The starting design is a 67-residue minibinder with four helices, modelled against a response regulator from Filimonas, or possibly one domain of it. All the structures and outcomes described here come from a structural model and have not been verified by experiment.

Target sequence: MDTAHSEKKRILIIEDDTDECDLMAEHFSRYFRISGFVDNYDELMHLIQPEQPPQLILTSLNLPRKNGLEILQELKSNKNLQQIPVIIMSVSFPDFLKTQAMQMGASACVDKPELYSNYATFCKDIYNLTMQ

Starting design: MKTLAERLLEAGRGLGYPDDEAREYADELLRAAPSAKDAREYWNVEDDVDDDLLVSALRILRELRER

Co-folded model of the target and the binder:
């Protein structure tokens, strides 16, 4: 339903697990306009459009070739993209890596739920993080 | 069996870092974690963290410190 802030923020999601992408698409669509899912950084760069840049990037930590820490580094080193909030997610996210990612400029580091039934709550929690 | 600290030292060697430098950065990463979880991660011989991720974490930390 429309509110005073009726337009949803555009989110891009980097995740290579198709089952997790399907779950996120189902539950994030309530809160965000999903610009797309990509499974690697090169596809992310092809999907970013200058006239409608993403307003949030959500990346998995464990990705082939360029992992979530490297993606964060690249995004925060790019003058045109460094303002976009980046959230990193992982099933098993060690605290020392969360600390490093926050020092690198991540907006948040989150643990993915173990159970698919918890994805609705997970996605709502991500949305609540972006309201601050 | 290898601890997380030993795995980080080996990652530094793979990057060509001198052992004392690799050890310094590995210790810095591990000191940043919360104390209770630090103990388990520092001495944990099992972990589900990819070695390539450890290499990336160490390299990125070194680059930040050299700026």
């Amino acid at each position: 339903m429309d509110t005073a802030h009726s337009e949803k923020k555009r989110i891009l999601i980097i995740e290579d697990d198709t089952d997790e992408c399907d779950l996120m698409a189902e539950h994030f669509s309530r809160y965000f306009r999903i610009s797309g899912f990509v499974d690697n950084y090169d596809e992310l760069m092809h999907l970013i459009q200058p006239e409608q840049p993403p307003q949030l990037i959500l990346t998995s930590l464990n990705l082939p070739r360029k992992n979530g820490l490297e993606i964060l580094q690249e995004l925060k080193s790019n003058k045109n993209l460094q303002q976009i909030p980046v959230i990193i997610m992982s099933v098993s996210f060690p605290d020392f890596l969360k600390t490093q990612a926050m020092q690198m400029g991540a907006s948040a580091c989150v643990d993915k739920p173990e159970l698919y039934s918890n994805y609705a709550t997970f996605c709502k929690d991500i949305y609540n993080l972006t309201m601050q | 069996m290898k601890t997380l600290a030993e795995r980080l030292l080996e990652a530094g060697r793979g990057l060509g870092y001198p052992d004392d430098e690799a050890r310094e950065y590995a210790d810095e990463l591990l000191r940043a974690a919360p104390s209770a979880k630090d103990a388990r991660e520092y001495w944990n011989v099992e972990d589900d963290v990819d070695d390539d991720l450890l290499v990336s974490a160490l390299r990125i930390l070194r680059e930040l410190r050299e700026r």

The binder's helix 4 lies along the target, with L53 against target L61, N67, L69 and L97, and I60 against target L69, E70, Q73 and M104. On the same helix, S56 hydrogen-bonds to target N67 and E70, the A57 backbone to target Q100, and E63 to target Q73, while R59 forms a salt bridge with target E70.

Binder L4, L30, A33 and L54 surround the ring of target F96. Nearby, binder L29 meets target Q100, A32 meets T99, P34 meets D95 and V49 meets P94. Each mutant is made from the working design, the best one so far, and edits always refer to binder positions.

## Mutant 1

Computationally, the binder carrying K to D at position 37, D to N at position 48 and V to K at position 49 binds less well than the working design. V49 rests on target P94, whereas the lysine only grazes target N62. Position 48 loses a faint contact with target S92, and position 37 stays clear of the target. Binder W43 gains contact with target F96, but this apparently does not make up for the lost nonpolar packing on the proline.

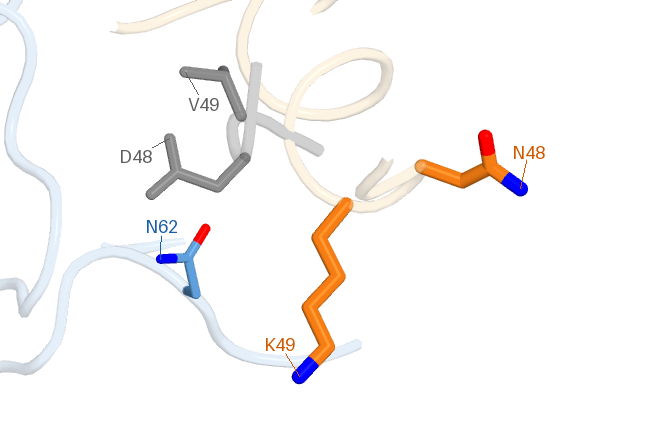
V49K and D48N near target N62, with the old binder laid onto the new pose; in the close-ups, old side chains are gray, new ones orange and target residues blue. Here and below, any dashes link polar atoms that lie close in one sampled model; the description keeps to bonds found in a majority of the models.

## Mutant 2

The mutant with A to M at position 33, K to L at position 37 and A to I at position 57 is predicted to lower affinity sharply. The model cannot place it reliably. In the working design, A33 touches target F96 and the A57 backbone bonds to target Q100. Both alanines sit close to the target, so larger side chains may crowd it.

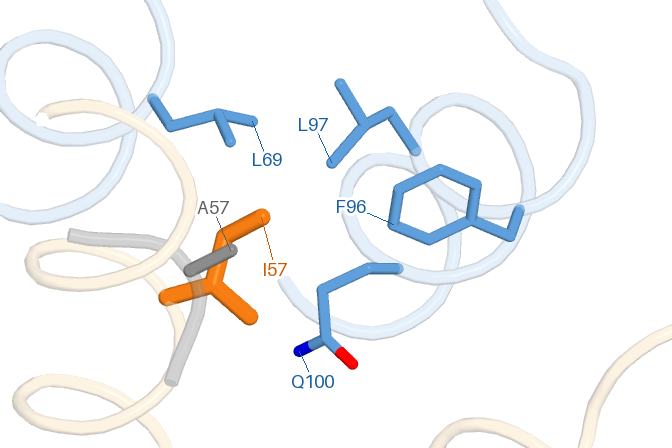
A57I beside target L69, F96, L97 and Q100.

## Mutant 3

With G to S at position 14 and L to W at position 29, predicted affinity falls far below that of the working design. No dependable bound arrangement emerges. L29 lies against target Q100, and tryptophan needs more room there. G14 has no lasting target contact, but replacing a glycine can strain the binder's own fold. Either edit could be responsible.

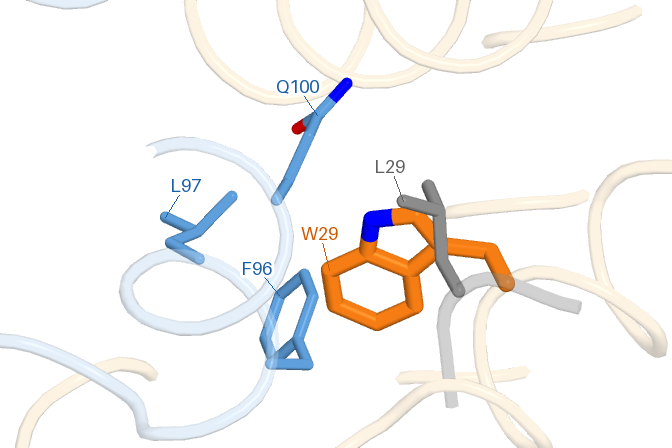
L29W laid onto the earlier design's pose, near target F96, L97 and Q100.

## Mutant 4

If E to R at position 41, D to Q at position 48 and A to V at position 57 go ahead, the working design is expected to remain much the better binder. The mutant's docking is uncertain. E41 is off the interface and D48 only brushes target S92. As in mutant 2, position 57 receives a beta-branched residue, which suits a helix poorly and may disturb the backbone bond to target Q100.

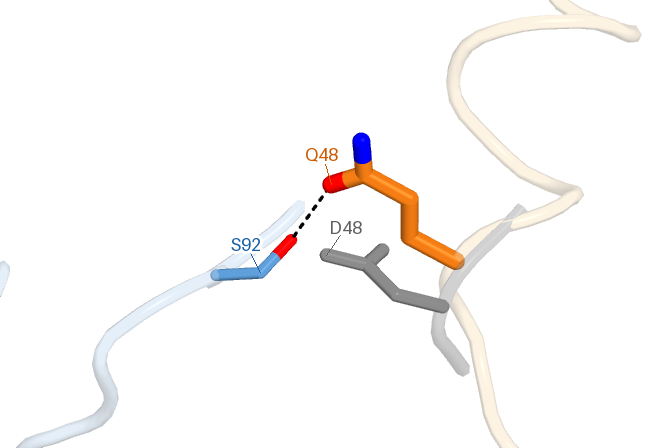
D48Q beside target S92.

## Mutant 5

In the model, the binder carrying L to Q at position 30 and A to S at position 33 compares unfavorably with the working design. L30 covers part of target F96, but the glutamine makes no lasting contact. S33 still touches the ring and adds hydrogen bonds to the backbone of target D95 and F96. Those bonds seem not to repay the loss of hydrophobic cover.

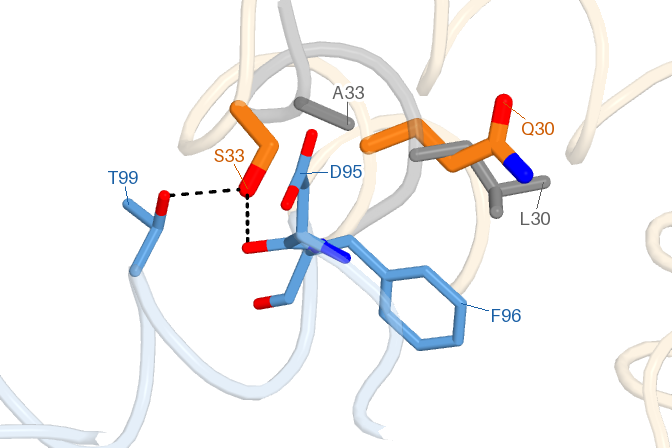
A33S and L30Q with target D95, F96 and T99.

## Mutant 6

The combination of E to K at position 41, D to P at position 52 and I to R at position 60 is predicted to be strongly affinity-lowering. It finds no convincing position on the target. Arginine puts a charge where I60 nestles against the nonpolar target L69 and M104. Proline could also distort helix 4 at position 52, which lightly touches target N67.

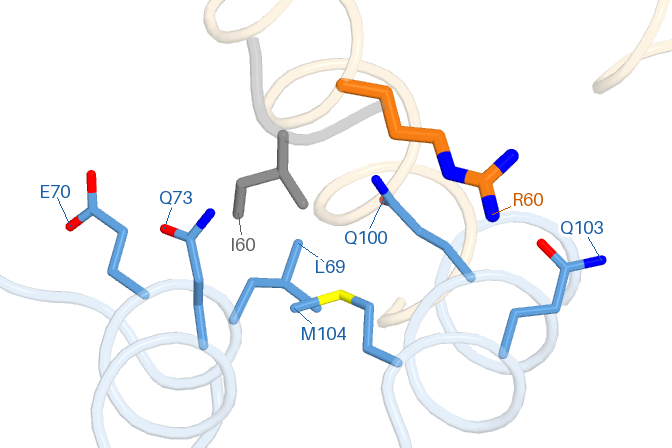
I60R laid onto the earlier design's pose, among target L69, E70, Q73 and M104.

## Mutant 7

With A to S at position 32, D to F at position 52 and L to F at position 54, modelled affinity drops steeply. How this mutant sits is unresolved. Beforehand, A32 rests on target T99 and bonds to it through the backbone, D52 skims target N67, and L54 presses on target F96. The two new rings may be hard to fit, though neither is tested alone.

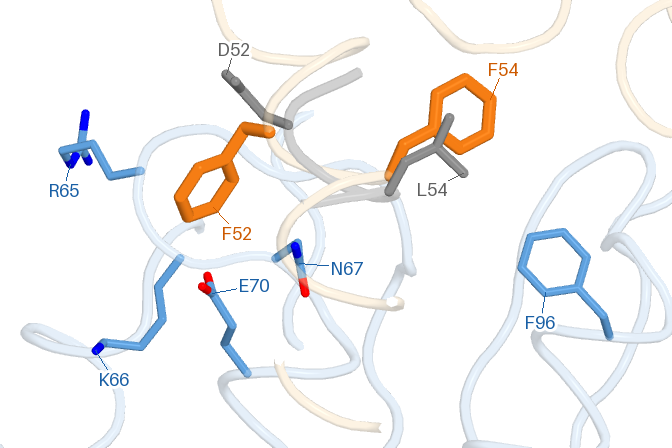
D52F and L54F with target K66, N67, E70 and F96.

## Mutant 8

If A to F at position 39 and S to E at position 56 are adopted, the working design is expected to bind far better than the result. The model settles on no clear complex. The small hydroxyl of S56 bonds to target N67 and E70, and a longer, negative glutamate would probably repel E70. A39 is away from the interface, so any effect there is likely indirect.

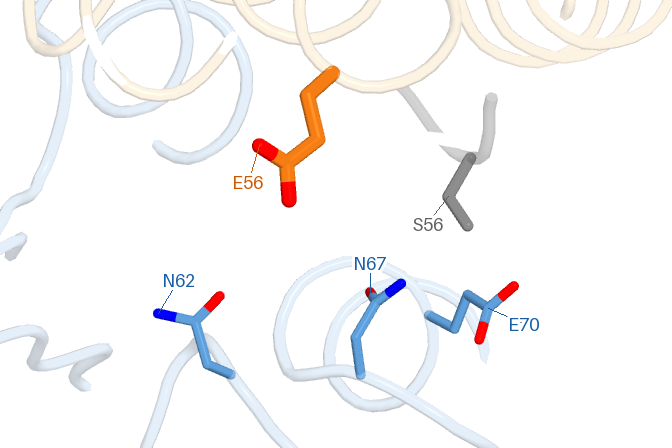
S56E laid onto the earlier design's pose, near target N62, N67 and E70.

## Mutant 9

Computationally, the binder carrying D to E at position 50 and L to H at position 61 compares favorably with the working design. Before and after, position 50 only grazes target N62 and position 61 only grazes target Q100. Elsewhere, binder S35 gains a hydrogen bond to target D95, while binder A32 loses its hold on target T99 and binder P34 leaves target D95. These contacts do not clearly explain the gain. Both edits enter the working design.

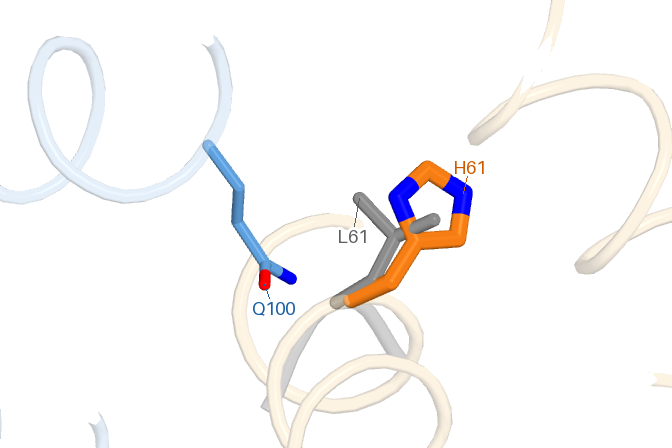
L61H beside target Q100.

## Mutant 10

The pair S to A at position 56 and H to I at position 61 is predicted to weaken binding greatly. No trustworthy placement is found. Alanine lacks the hydroxyl that bonds to target N67 and E70, while H61 has only slight contact with target Q100 to lose. Together with mutant 8, this suggests that the serine matters.

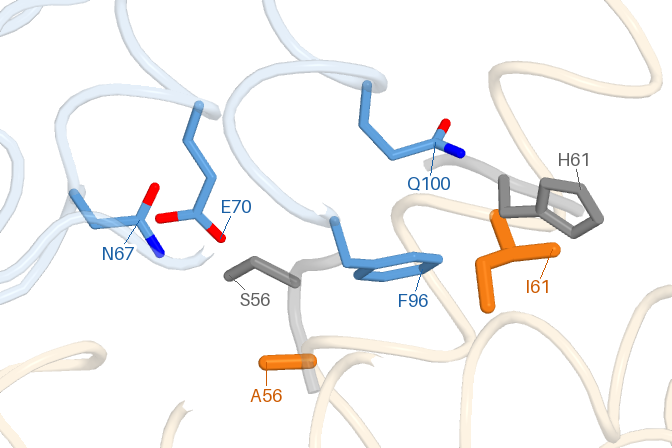
S56A and H61I with target N67, E70, F96 and Q100.

## Mutant 11

With L to R at position 4, D to E at position 48 and E to K at position 50, computed affinity is much lower than the working design's. The binding arrangement becomes doubtful. L4 helps enclose target F96, a job for which a charged arginine is probably ill suited. Positions 48 and 50 start with only glancing contacts, to target S92 and N62.

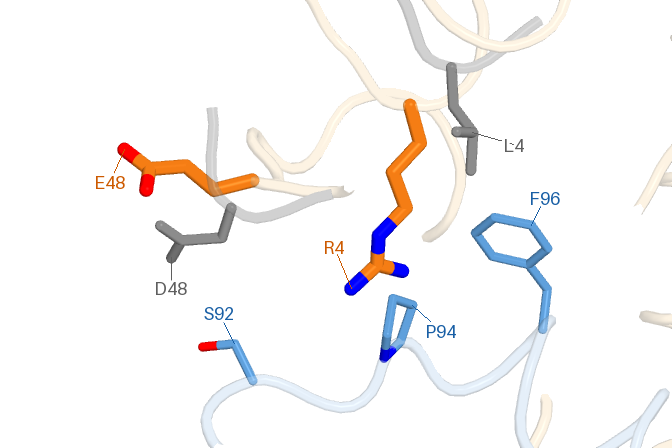
L4R and D48E with target S92, P94 and F96.

## Mutant 12

If E to S at position 50, L to M at position 54 and E to L at position 63 go ahead, the working design is expected to stay well in front. The mutant cannot be docked with any certainty. Leucine cannot reproduce the hydrogen bond from E63 to target Q73. Methionine, like phenylalanine in mutant 7, may fit target F96 less snugly than L54 does. E50 has little contact to give up.

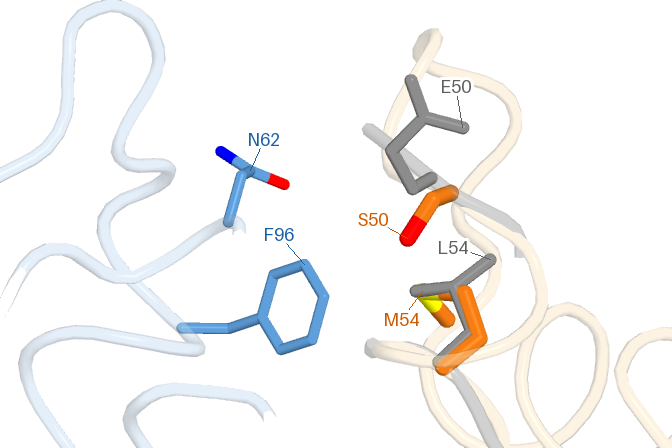
L54M and E50S with target N62 and F96.

## Mutant 13

In the model, the binder carrying A to R at position 33 and E to A at position 63 binds far less well than the working design. Its place on the target is unclear. By now A33 tucks against target D95 and F96, where arginine, like methionine earlier, may be too long. The second edit again removes the side chain that bonds to target Q73.

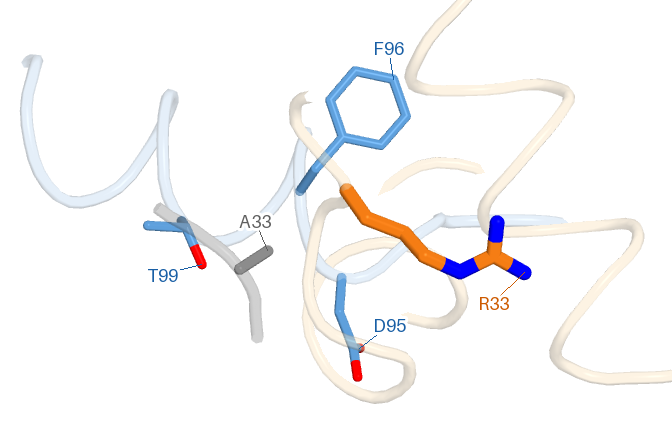
A33R laid onto the earlier design's pose, near target D95, F96 and T99.

## Mutant 14

The set of E to W at position 41, D to W at position 52 and S to H at position 56 is predicted to cost a great deal of affinity. The model offers no reliable complex. Histidine can form hydrogen bonds, but its ring may not fit where S56 meets target N67 and E70. Tryptophan also adds bulk where D52 skims target L63 and N67.

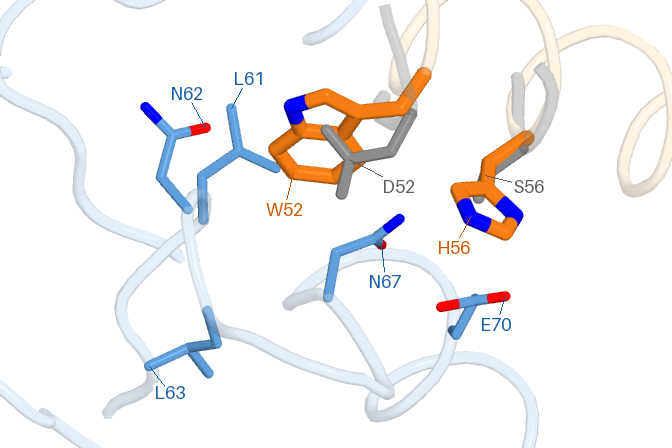
S56H and D52W with target N62, L63, N67 and E70.

## Mutant 15

With L to W at position 29, V to A at position 45 and L to R at position 64, predicted affinity rises above that of the working design. Position 29 moves from target F96 and Q100 to spread across target D95, F96 and T99. Binder Y25 comes in against target F96 and Q100, hydrogen-bonding to the latter, as binder L30 and A33 lose their contacts. Where L64 only brushes target M104, R64 lies along it and bonds to the backbone of target Q103. Position 45 stays off the interface.

The same tryptophan appears in mutant 3, so its effect seems to depend on the accompanying residues. All three edits are carried forward.

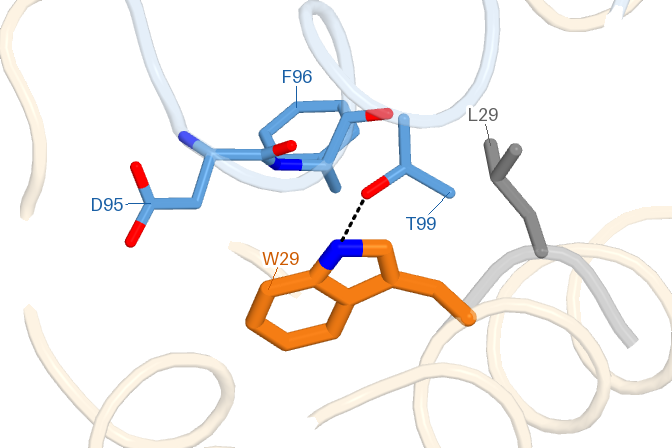
L29W with target D95, F96 and T99, the old binder laid onto the new pose.

## Mutant 16

If A to S at position 32 and R to Q at position 67 go ahead, the working design is expected to be outperformed. Position 32 only skims target T99 with either residue, and position 67 has no lasting contact, so the contacts leave the gain unexplained. The serine's presence here hints that other edits account for mutant 7. Both edits join the working design.

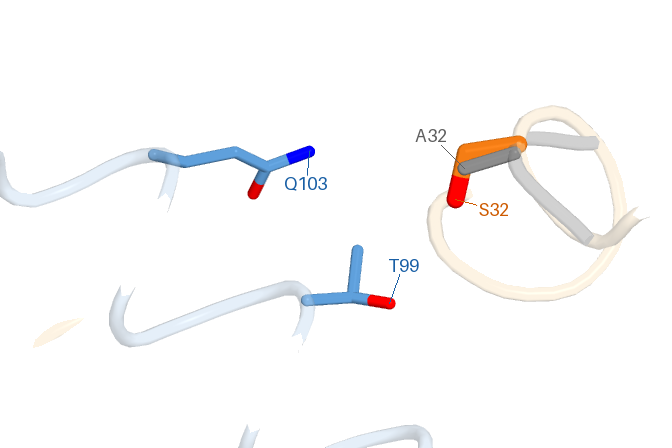
A32S near target T99 and Q103.

## Mutant 17

Computationally, the binder carrying Y to I at position 42 and L to Y at position 53 compares very unfavorably with the working design. Y42 by now rests on target F96, and isoleucine loses that contact. L53 sits against target L61, N67 and L97, whereas the tyrosine leaves both leucines, lying on target N62 and N67 and bonding to N62. One new polar bond seems a poor exchange for hydrophobic packing at both sites.

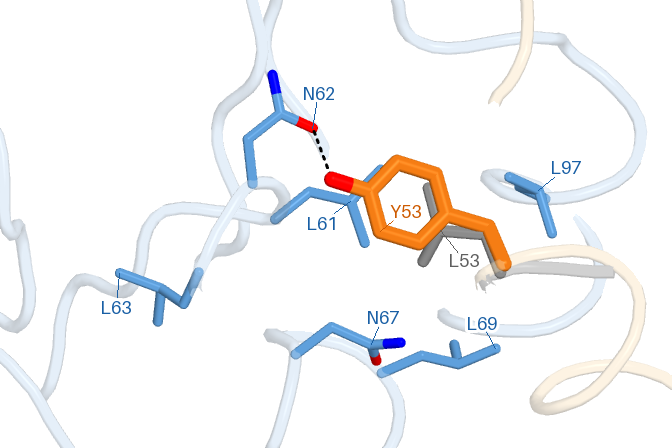
L53Y among target L61, N62, N67, L69 and L97.

## Mutant 18

The mutant with Y to L at position 25 and H to Y at position 61 is predicted to lower affinity markedly. Leucine keeps neither the packing of Y25 on target F96 and Q100 nor its hydrogen bond. Binder W29 shifts from target D95 and T99 toward Q100, binder W43 leaves target F96, and binder V49 picks up target L97. Position 61 still only grazes target Q100, so losing Y25 is the likelier cause.

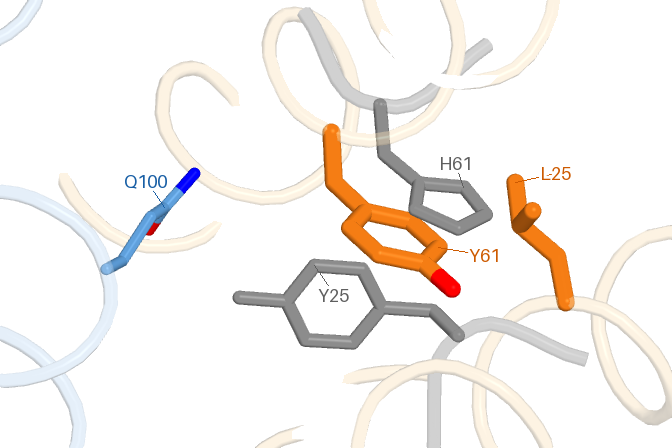
Y25L and H61Y near target Q100, with the old binder laid onto the new pose.

## Mutant 19

With Y to F at position 25, E to K at position 28 and E to K at position 63, modelled affinity decreases relative to the working design. F25 keeps the packing on target F96 and Q100 but has no hydroxyl to bond with Q100. K63 trades the hydrogen bond to target Q73 for a faint touch, K28 newly brushes target Q103, and binder W29 slips off target D95. The drop is smaller than in mutant 18, suggesting that both ring and hydroxyl contribute at position 25.

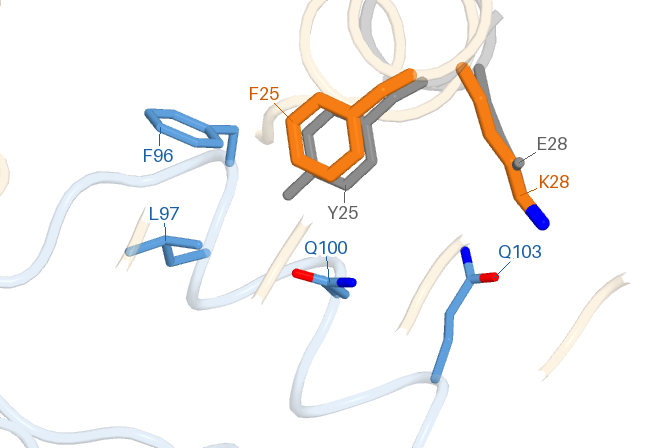
Y25F and E28K with target F96, L97, Q100 and Q103.

## The final design

The best design overall is mutant 16, which combines W29, S32, A45, E50, H61, R64 and Q67. It is predicted to bind far better than the starting design, and its interface is modelled with confidence.

Final design: MKTLAERLLEAGRGLGYPDDEAREYADEWLRSAPSAKDAREYWNAEDDVEDDLLVSALRIHRERREQ

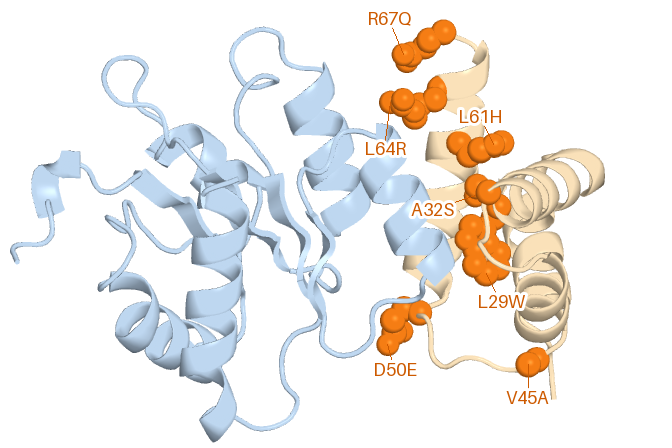
The final complex, with the target pale blue, the binder pale orange and side chains that differ from the start as orange spheres.

## What the target wants

The predictions favor a hydrophobic, largely aromatic enclosure for target F96, built from binder L4, Y25, W29, Y42, W43 and L54. Y25 also hydrogen-bonds to target Q100 and W29 to target T99. Next to this, they favor aliphatic side chains: V49 on target P94, L53 on target L61 and L97, and I60 on target L69 and M104.

Along helix 4, they favor a small hydroxyl at position 56 for target N67 and E70, and alanine at position 57 beside target Q100. Longer polar residues complete the interface, with R59 pairing with target E70, E63 bonding to target Q73, and R64 reaching target Q103 and M104.

The predictions disfavor charges at binder positions 4, 49 and 60, beta-branching at 57, replacing S56 or E63, and giving up hydrophobic packing for a new hydrogen bond. Every mutant changes several residues at once, so these preferences are inferences, best supported where several mutants agree.